Designing a minibinder against an RNA 2',3'-cyclic phosphodiesterase

The target is RNA 2',3'-cyclic phosphodiesterase from a Bacteroidales bacterium.

Target sequence: MSDLLRTFIAFKIKPESELLKILSLFKQELNGENIKWMDPGNMHLTLKFLGDTLPGQVSLIRTVLERVAGTFPVISFKLNGVGYFQRGRFPNVIFIKADNSELLCKLAEELDNQLQEFGFPKEQKRFNPHLTIGRIKYLNDKFEFKRLVESYKNYQFQKEICREIIFYRSILKPQGAEYKSLAQFELR

Starting binder sequence: MSVEKRNKVLDVFVEFAKKYPKEFKKLMIMASEAGITTIEELYDFVMKNKNKKGFPPLYILYEMLKKV

In silico complex, binder last:
């Protein structure tokens, strides 16, 4: 019990030069704010958050992922538009939207259904695919933050072709989360 | 183990988890302690330990897996 993993299933996202330029712009424009920006090397689109995972469950999770991945074709989608999530009235996450993929939603649903069988509860909220780019600790000027995000609400960043799903372990470190791949499975 | 057999074995574990959730949780803890990370290892673990003294009774799971 004390050796629980924290796990999730995702597509890895490699930010391209235009996305990196806009991230740099956001870091500069928001440099007075307390935001933990995501390392480009850790960028991903979460399909299913599992959370607390016994190491012994890894074997069965891997087998579910292999089976599900083998039933889905390669998935394409667009990263376009900046948004944010709130807790109450406080923005806590800034993200880039993943646009319009029926296959992406079906894959997330199938993972949700099959992993429920092993005690990982289904998500009650509608699947909202996104790429987290920063976690907000505190904003001194919420209006300027919202204005900046609004100015990029329809900005096109990049197209994605996702060929594999990755089973990640999250490790909390003082400097932020570290993500390690436990396994990856090709789509067909 | 073939993809087909892995899928059948997975289905057995799904059925076992539904019918015997407490025993399934204990098995996952035992598999954690044993360093098991593949379904082949988990299958072999159950087959080898079906009657082991001090373990939860894996005999039911063994009988289900034997049919695969």
């Amino acid at each position: 019990m004390s050796d629980l993993l924290r796990t999730f299933i995702a597509f890895k996202i490699k930010p391209e030069s235009e996305l990196l330029k806009i991230l740099s712009l956001f870091k500069q424009e928001l440099n007075g704010e307390n935001i933990k920006w995501m390392d480009p090397g850790n960028m991903h689109l979460t399909l299913k958050f599992l959370g607390d995972t016994l190491p012994g469950q890894v074997s069965l999770i891997r087998t579910v992922l292999e089976r599900v991945a083998g039933t889905f074709p390669v998935i394409s989608f667009k990263l376009n538009g900046v948004g944010y999530f709130q807790r109450g009235r406080f923005p806590n996450v800034i993200f880039i939207k993943a646009d319009n993929s029926e296959l992406l939603c079906k894959l997330a649903e199938e993972l949700d259904n099959q992993l429920q069988e092993f005690g990982f509860p289904k998500e009650q909220k509608r699947f909202n695919p996104h790429l987290t780019i920063g976690r907000i600790k505190y904003l001194n000027d919420k209006f300027e933050f919202k204005r900046l995000v609004e100015s990029y609400k329809n900005y096109q960043f990049q197209k994605e072709i996702c060929r594999e799903i990755i089973f990640y372990r999250s490790i909390l470190k003082p400097q932020g989360a570290e993500y390690k791949s436990l396994a990856q499975f090709e789509l067909r | 183990m073939s993809v087909e057999k892995r899928n059948k074995v997975l289905d057995v574990f799904v059925e076992f988890a539904k019918k015997y959730p407490k025993e399934f949780k204990k098995l996952m803890i035992m598999a954690s302690e044993a360093g098991i990370t593949t379904i082949e290892e988990l299958y072999d673990f159950v087959m080898k330990n079906k009657n082991k003294k001090g373990f939860p009774p894996l005999y039911i799971l063994y009988e289900m897996l034997k049919k695969v």

All the structures and binding effects described here are computed predictions, and none has been measured in a laboratory.

Problem. Ala31, in the binder's second helix, rests against the target's Gly56. Is the A31Y variant worth pursuing for binding?

Solution. No, it is predicted to bind far worse than the starting design, which remains the incumbent, the best design so far. The variant cannot be placed reliably on the target. A tyrosine ring probably fits poorly where a methyl group lies so near the target's backbone.

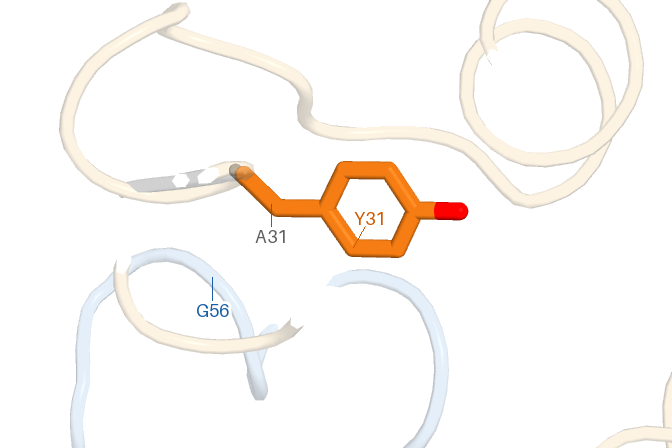
A31Y beside the target's Gly56, with the old side chain in gray, the new one in orange and the target in blue. Each close-up shows one of several predicted models, with close polar atoms joined by dashes; a bond that most other predictions lack is treated as absent in the text.

Problem. Ile36, in a binder loop, grazes the target's Pro55, Gly56 and Ser59. Relative to the incumbent, would I36V be expected to raise or lower binding?

Solution. Lower it, most likely, so isoleucine stays. Valine is one carbon smaller but grazes the same residues, and the contacts do not explain the decline.

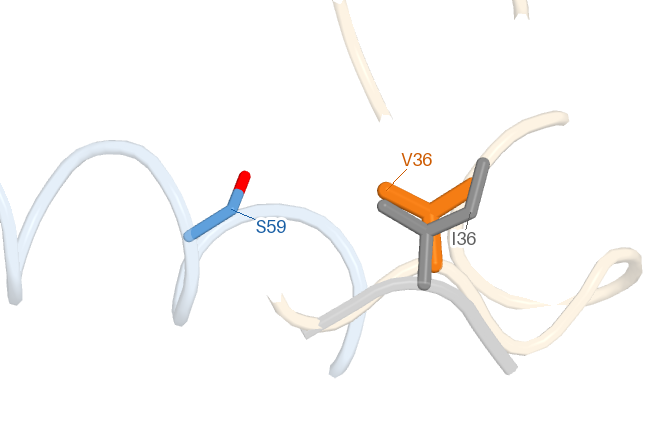
I36V with the target's Ser59.

Problem. Val14, in the binder's first helix, lies against the target's Glu117 and Phe118. Is V14K a neutral change as far as binding goes?

Solution. No, it is predicted to be beneficial, and this variant becomes the incumbent. Lys14 keeps those contacts and adds a hydrogen bond to the target's Gln114. Its long, positively tipped side chain may suit a site with both a ring and an acid. This apparently outweighs a nearby like charge on the target's Arg67, the loss of binder Leu10's contact with that arginine, and the loss of binder Lys18's salt bridge to Glu117.

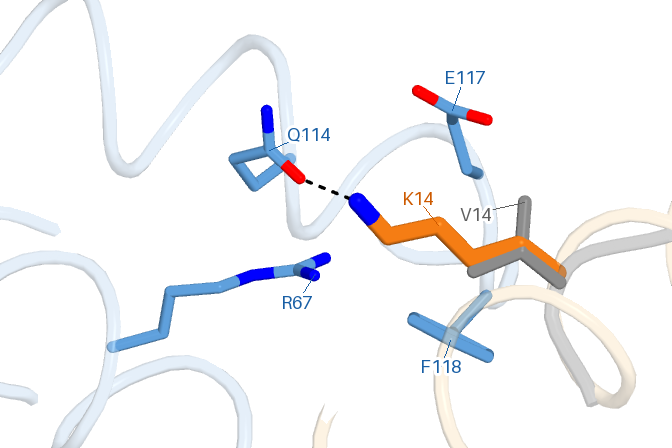
V14K among the target's Arg67, Gln114, Glu117 and Phe118.

Problem. Arg6, in the binder's first helix, forms a salt bridge with the target's Glu66. Is the R6F variant worse at binding than the incumbent?

Solution. Yes, it is modelled as far worse and is set aside. No dependable binding arrangement emerges. Phenylalanine cannot pair with a carboxylate, which suggests that the salt bridge helps anchor this helix.

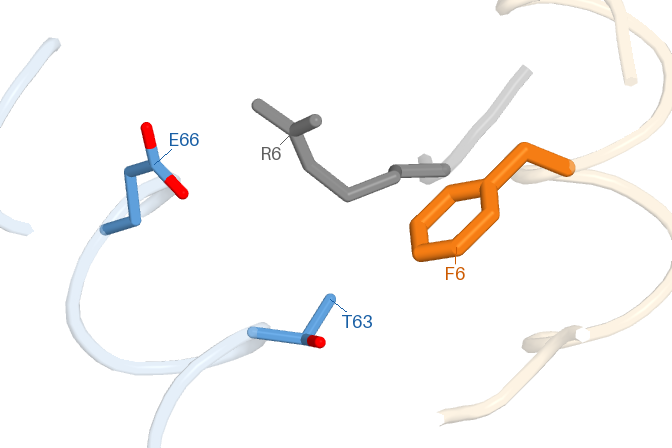
R6F near the target's Thr63 and Glu66.

Problem. Thr38, in the binder's loop, only brushes the target's Ser59. If T38I were adopted, would it be worth keeping for binding purposes?

Solution. Yes, predicted binding improves, and T38I joins V14K in the incumbent. Ile38 lightly touches the target's Ser59 and Arg62. A larger, less polar side chain may reach the arginine's hydrocarbon stem more easily, though such faint contacts are thin evidence.

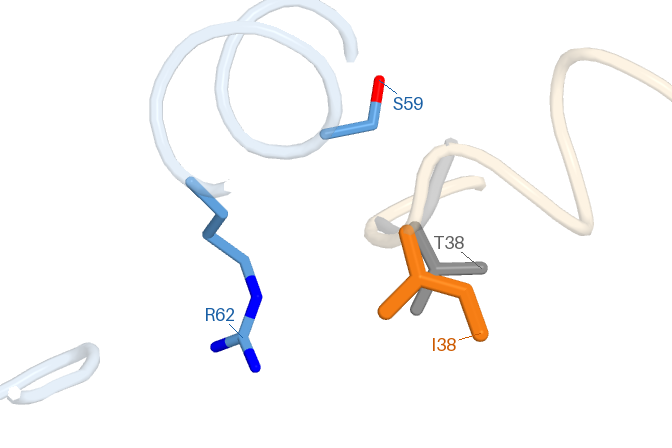
T38I beside the target's Ser59 and Arg62.

Problem. Asn7, in the binder's first helix, leans on the target's Arg67. Is the effect of N7F on affinity enhancing, neutral or detrimental?

Solution. Enhancing, by prediction, so N7F is carried forward. Phe7 spreads across the target's Thr63, Glu66 and Arg67, probably covering their nonpolar portions better than asparagine can. Elsewhere, binder Ile38 settles against target Arg62, while binder Lys14 loses its hydrogen bond to target Gln114.

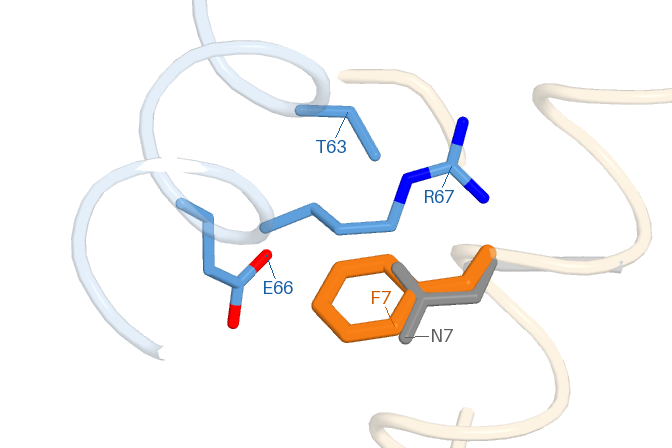
N7F with the target's Thr63, Glu66 and Arg67.

Problem. In the updated incumbent, the binder's Ala31 only skims the target's Gly56. Is A31Y worth pursuing in this setting?

Solution. No, it is expected to bind worse, and alanine stays. Tyr31 still makes only slight contact with Gly56. Binder Leu42 gains contact with target Ser59, but binder Ile38 and Ile39 lose their packing against target Arg62 and Leu60, respectively. The ring seems to unsettle its neighbours while adding little of its own.

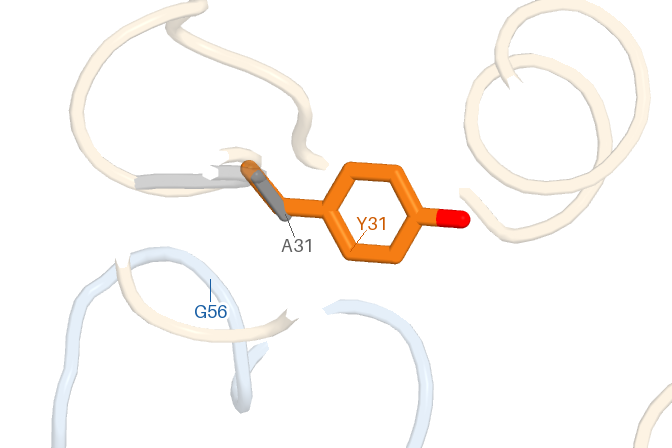
A31Y in the updated binder, beside the target's Gly56.

Problem. Ile39, in the binder's third helix, nestles against the target's Leu60 and Thr63. Would I39H be expected to raise or lower binding relative to the incumbent?

Solution. Lower it, most likely by a wide margin, so it is dropped. His39 touches Thr63 and hydrogen-bonds to it but leaves Leu60, and binder Ile38 no longer sits snugly against target Arg62. A new polar bond appears to be poor compensation for lost hydrophobic packing.

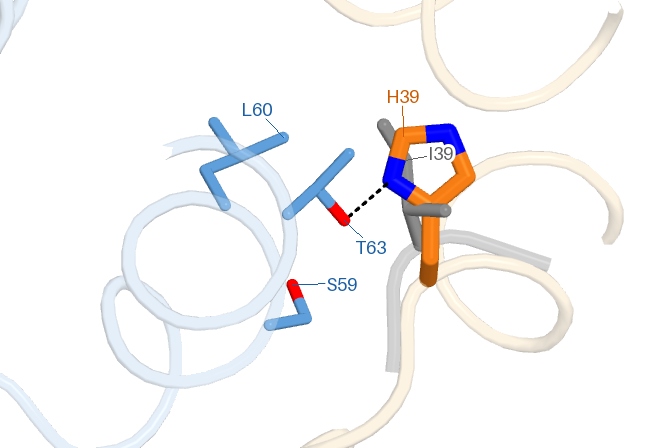
I39H near the target's Ser59, Leu60 and Thr63.

Problem. Glu33, in the binder's second helix, just reaches the target's Ser2. Is E33M a neutral change for binding?

Solution. Yes, it is computed to be about neutral, and the incumbent stands. Met33 makes the same glancing contact, so charge probably matters little at this peripheral position.

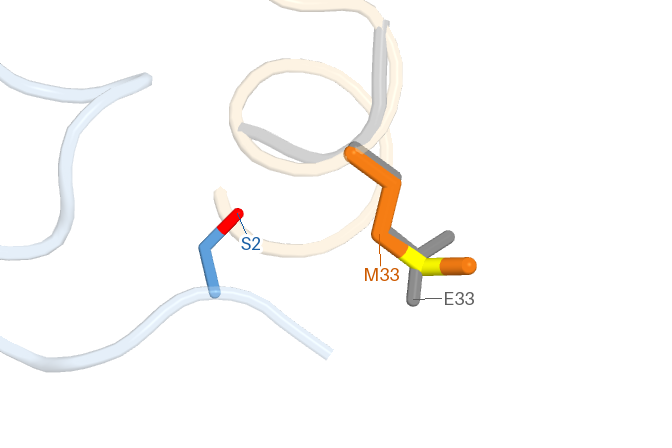
E33M beside the target's Ser2.

Problem. The binder's loop residue Ile36 still lightly touches the target's Pro55, Gly56 and Ser59. Is the I36T variant worse at binding than the incumbent?

Solution. No, it is predicted to be roughly equivalent, and it is not adopted. Thr36 grazes Pro55 and Gly56 but no longer Ser59. Threonine is about the size of valine, so a simple need for bulk cannot explain the earlier decline with I36V, which also arose in a different incumbent.

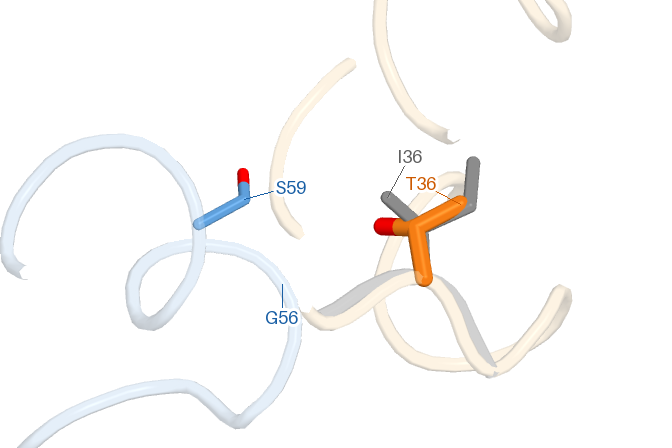
I36T with the target's Gly56 and Ser59.

Problem. Val3, early in the binder's first helix, has marginal contact with the target's Glu66. If V3L were adopted, would it be worth keeping?

Solution. Not especially; modelled binding hardly changes, and valine stays. The longer leucine does lie against Glu66, but it may add little where the binder's Arg6 and Phe7 already engage that residue.

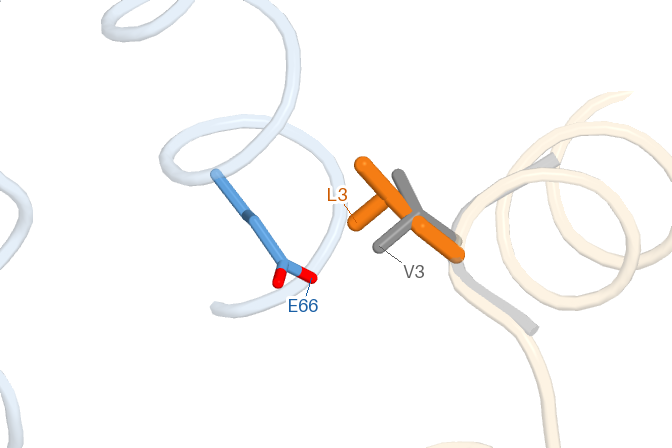
V3L beside the target's Glu66.

Problem. Leu10, in the binder's first helix, sits among the target's Leu60, Thr63, Val64 and Phe118. How should L10Y be classified for affinity: enhancing, neutral or detrimental?

Solution. Strongly detrimental in the prediction, so leucine is retained. Tyr10 trades Leu60 for the target's Arg67 while keeping the other contacts, and binder Ala17 now meets target Phe118. The rigid ring and its polar hydroxyl probably suit this largely hydrophobic patch much less well than leucine does.

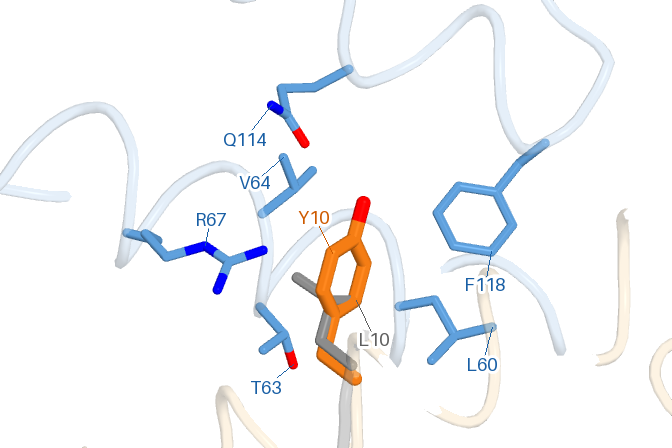
L10Y among the target's Leu60, Thr63, Val64, Arg67, Gln114 and Phe118.

Problem. Ile38, in the binder's loop, rests on the target's Arg62. Is the I38Y variant worth pursuing?

Solution. Not for binding, which is predicted to be essentially unchanged, so isoleucine stays. Tyr38 keeps the packing and adds a hydrogen bond to Arg62, as does the backbone of binder Thr37. These bonds may merely replace ones the arginine would otherwise make with water.

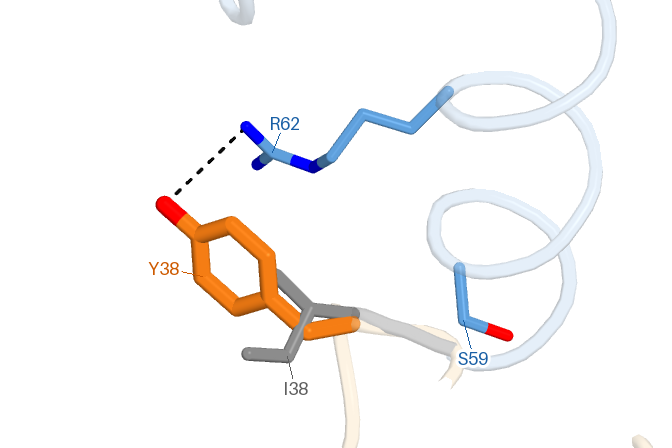
I38Y near the target's Ser59 and Arg62.

Problem. Asp11, in the binder's first helix, makes a salt bridge with the target's Arg67. Would D11W be expected to raise or lower binding compared with the incumbent?

Solution. Lower it sharply, most likely, and the incumbent holds. The variant's placement is too uncertain to assign new contacts. Loss of the charge pair is a plausible cause, though tryptophan's bulk could also contribute.

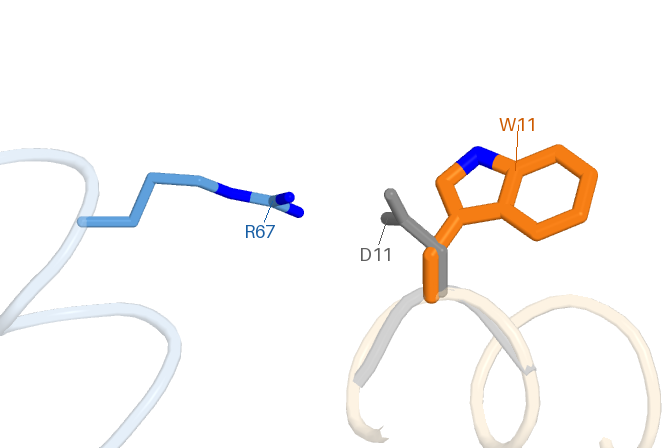
D11W, laid onto the incumbent's pose, beside the target's Arg67.

Problem. Ser32, in the binder's second helix, touches the target's Pro55 and hydrogen-bonds to the backbone of its Gly56. Is S32D neutral as far as binding goes?

Solution. No, it is predicted to be detrimental, and serine stays. Asp32 keeps Pro55 but bonds instead to the side chain and backbone of target Ser2. Binder Ile29 shifts from target Leu54 to Met1, and binder Ile38 loses its packing against target Arg62. Binder Met28 gains contact with Gly56, and binder Lys14 regains its bond to target Gln114, but these gains apparently cannot replace the original fit around serine's hydroxyl.

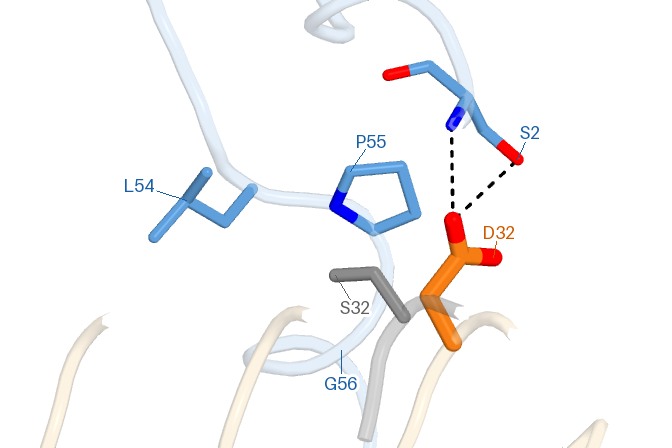
S32D with the target's Ser2, Leu54, Pro55 and Gly56.

Problem. Phe13, within the binder's first helix, presses against the target's Leu60. Is the F13P variant worse at binding than the incumbent?

Solution. Yes, it is computed to be far worse and is discarded. It finds no convincing position on the target. Proline removes the aromatic contact and lacks the backbone hydrogen that a helix needs, so it may distort the helix that carries much of the interface.

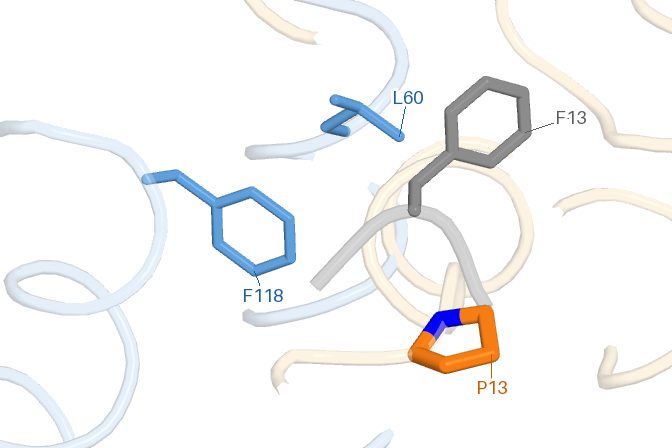
F13P, laid onto the incumbent's pose, near the target's Leu60 and Phe118.

The best design overall combines V14K, T38I and N7F. It is predicted to bind far better than the starting design, with a confidently modelled interface.

Final binder sequence: MSVEKRFKVLDVFKEFAKKYPKEFKKLMIMASEAGITIIEELYDFVMKNKNKKGFPPLYILYEMLKKV

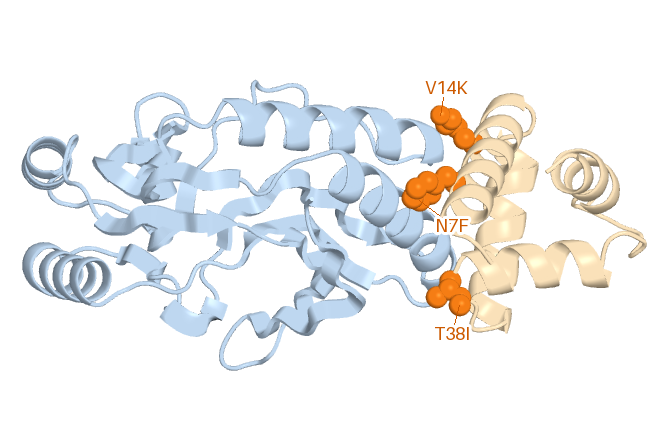
The final complex, with the target in pale blue, the binder in pale orange and the side chains from N7F, V14K and T38I as orange spheres.

The predictions favor a binder that covers the target's Leu60, Val64 and Phe118 with hydrophobic side chains, supplied here by Leu10, Phe13, Phe24, Met28, Ile39 and Leu42. Substitutions support this at positions 10, 13 and 39, while the others rest on modelled contacts alone. Around that core they favor complementary charges, with binder Arg6 facing target Glu66 and binder Asp11 facing target Arg67.

They also favor an aromatic ring at binder position 7, lysine at 14 beside the target's Glu117 and Phe118, and isoleucine or tyrosine at 38 against the target's Arg62. Near the target's Gly56, they prefer the binder's small Ala31 and hydrogen-bonding Ser32. The changes to avoid are a bulky ring at 31, aspartate at 32, proline within the first helix, aromatic replacements for the salt bridges, and polar rings that give up contact with the target's Leu60.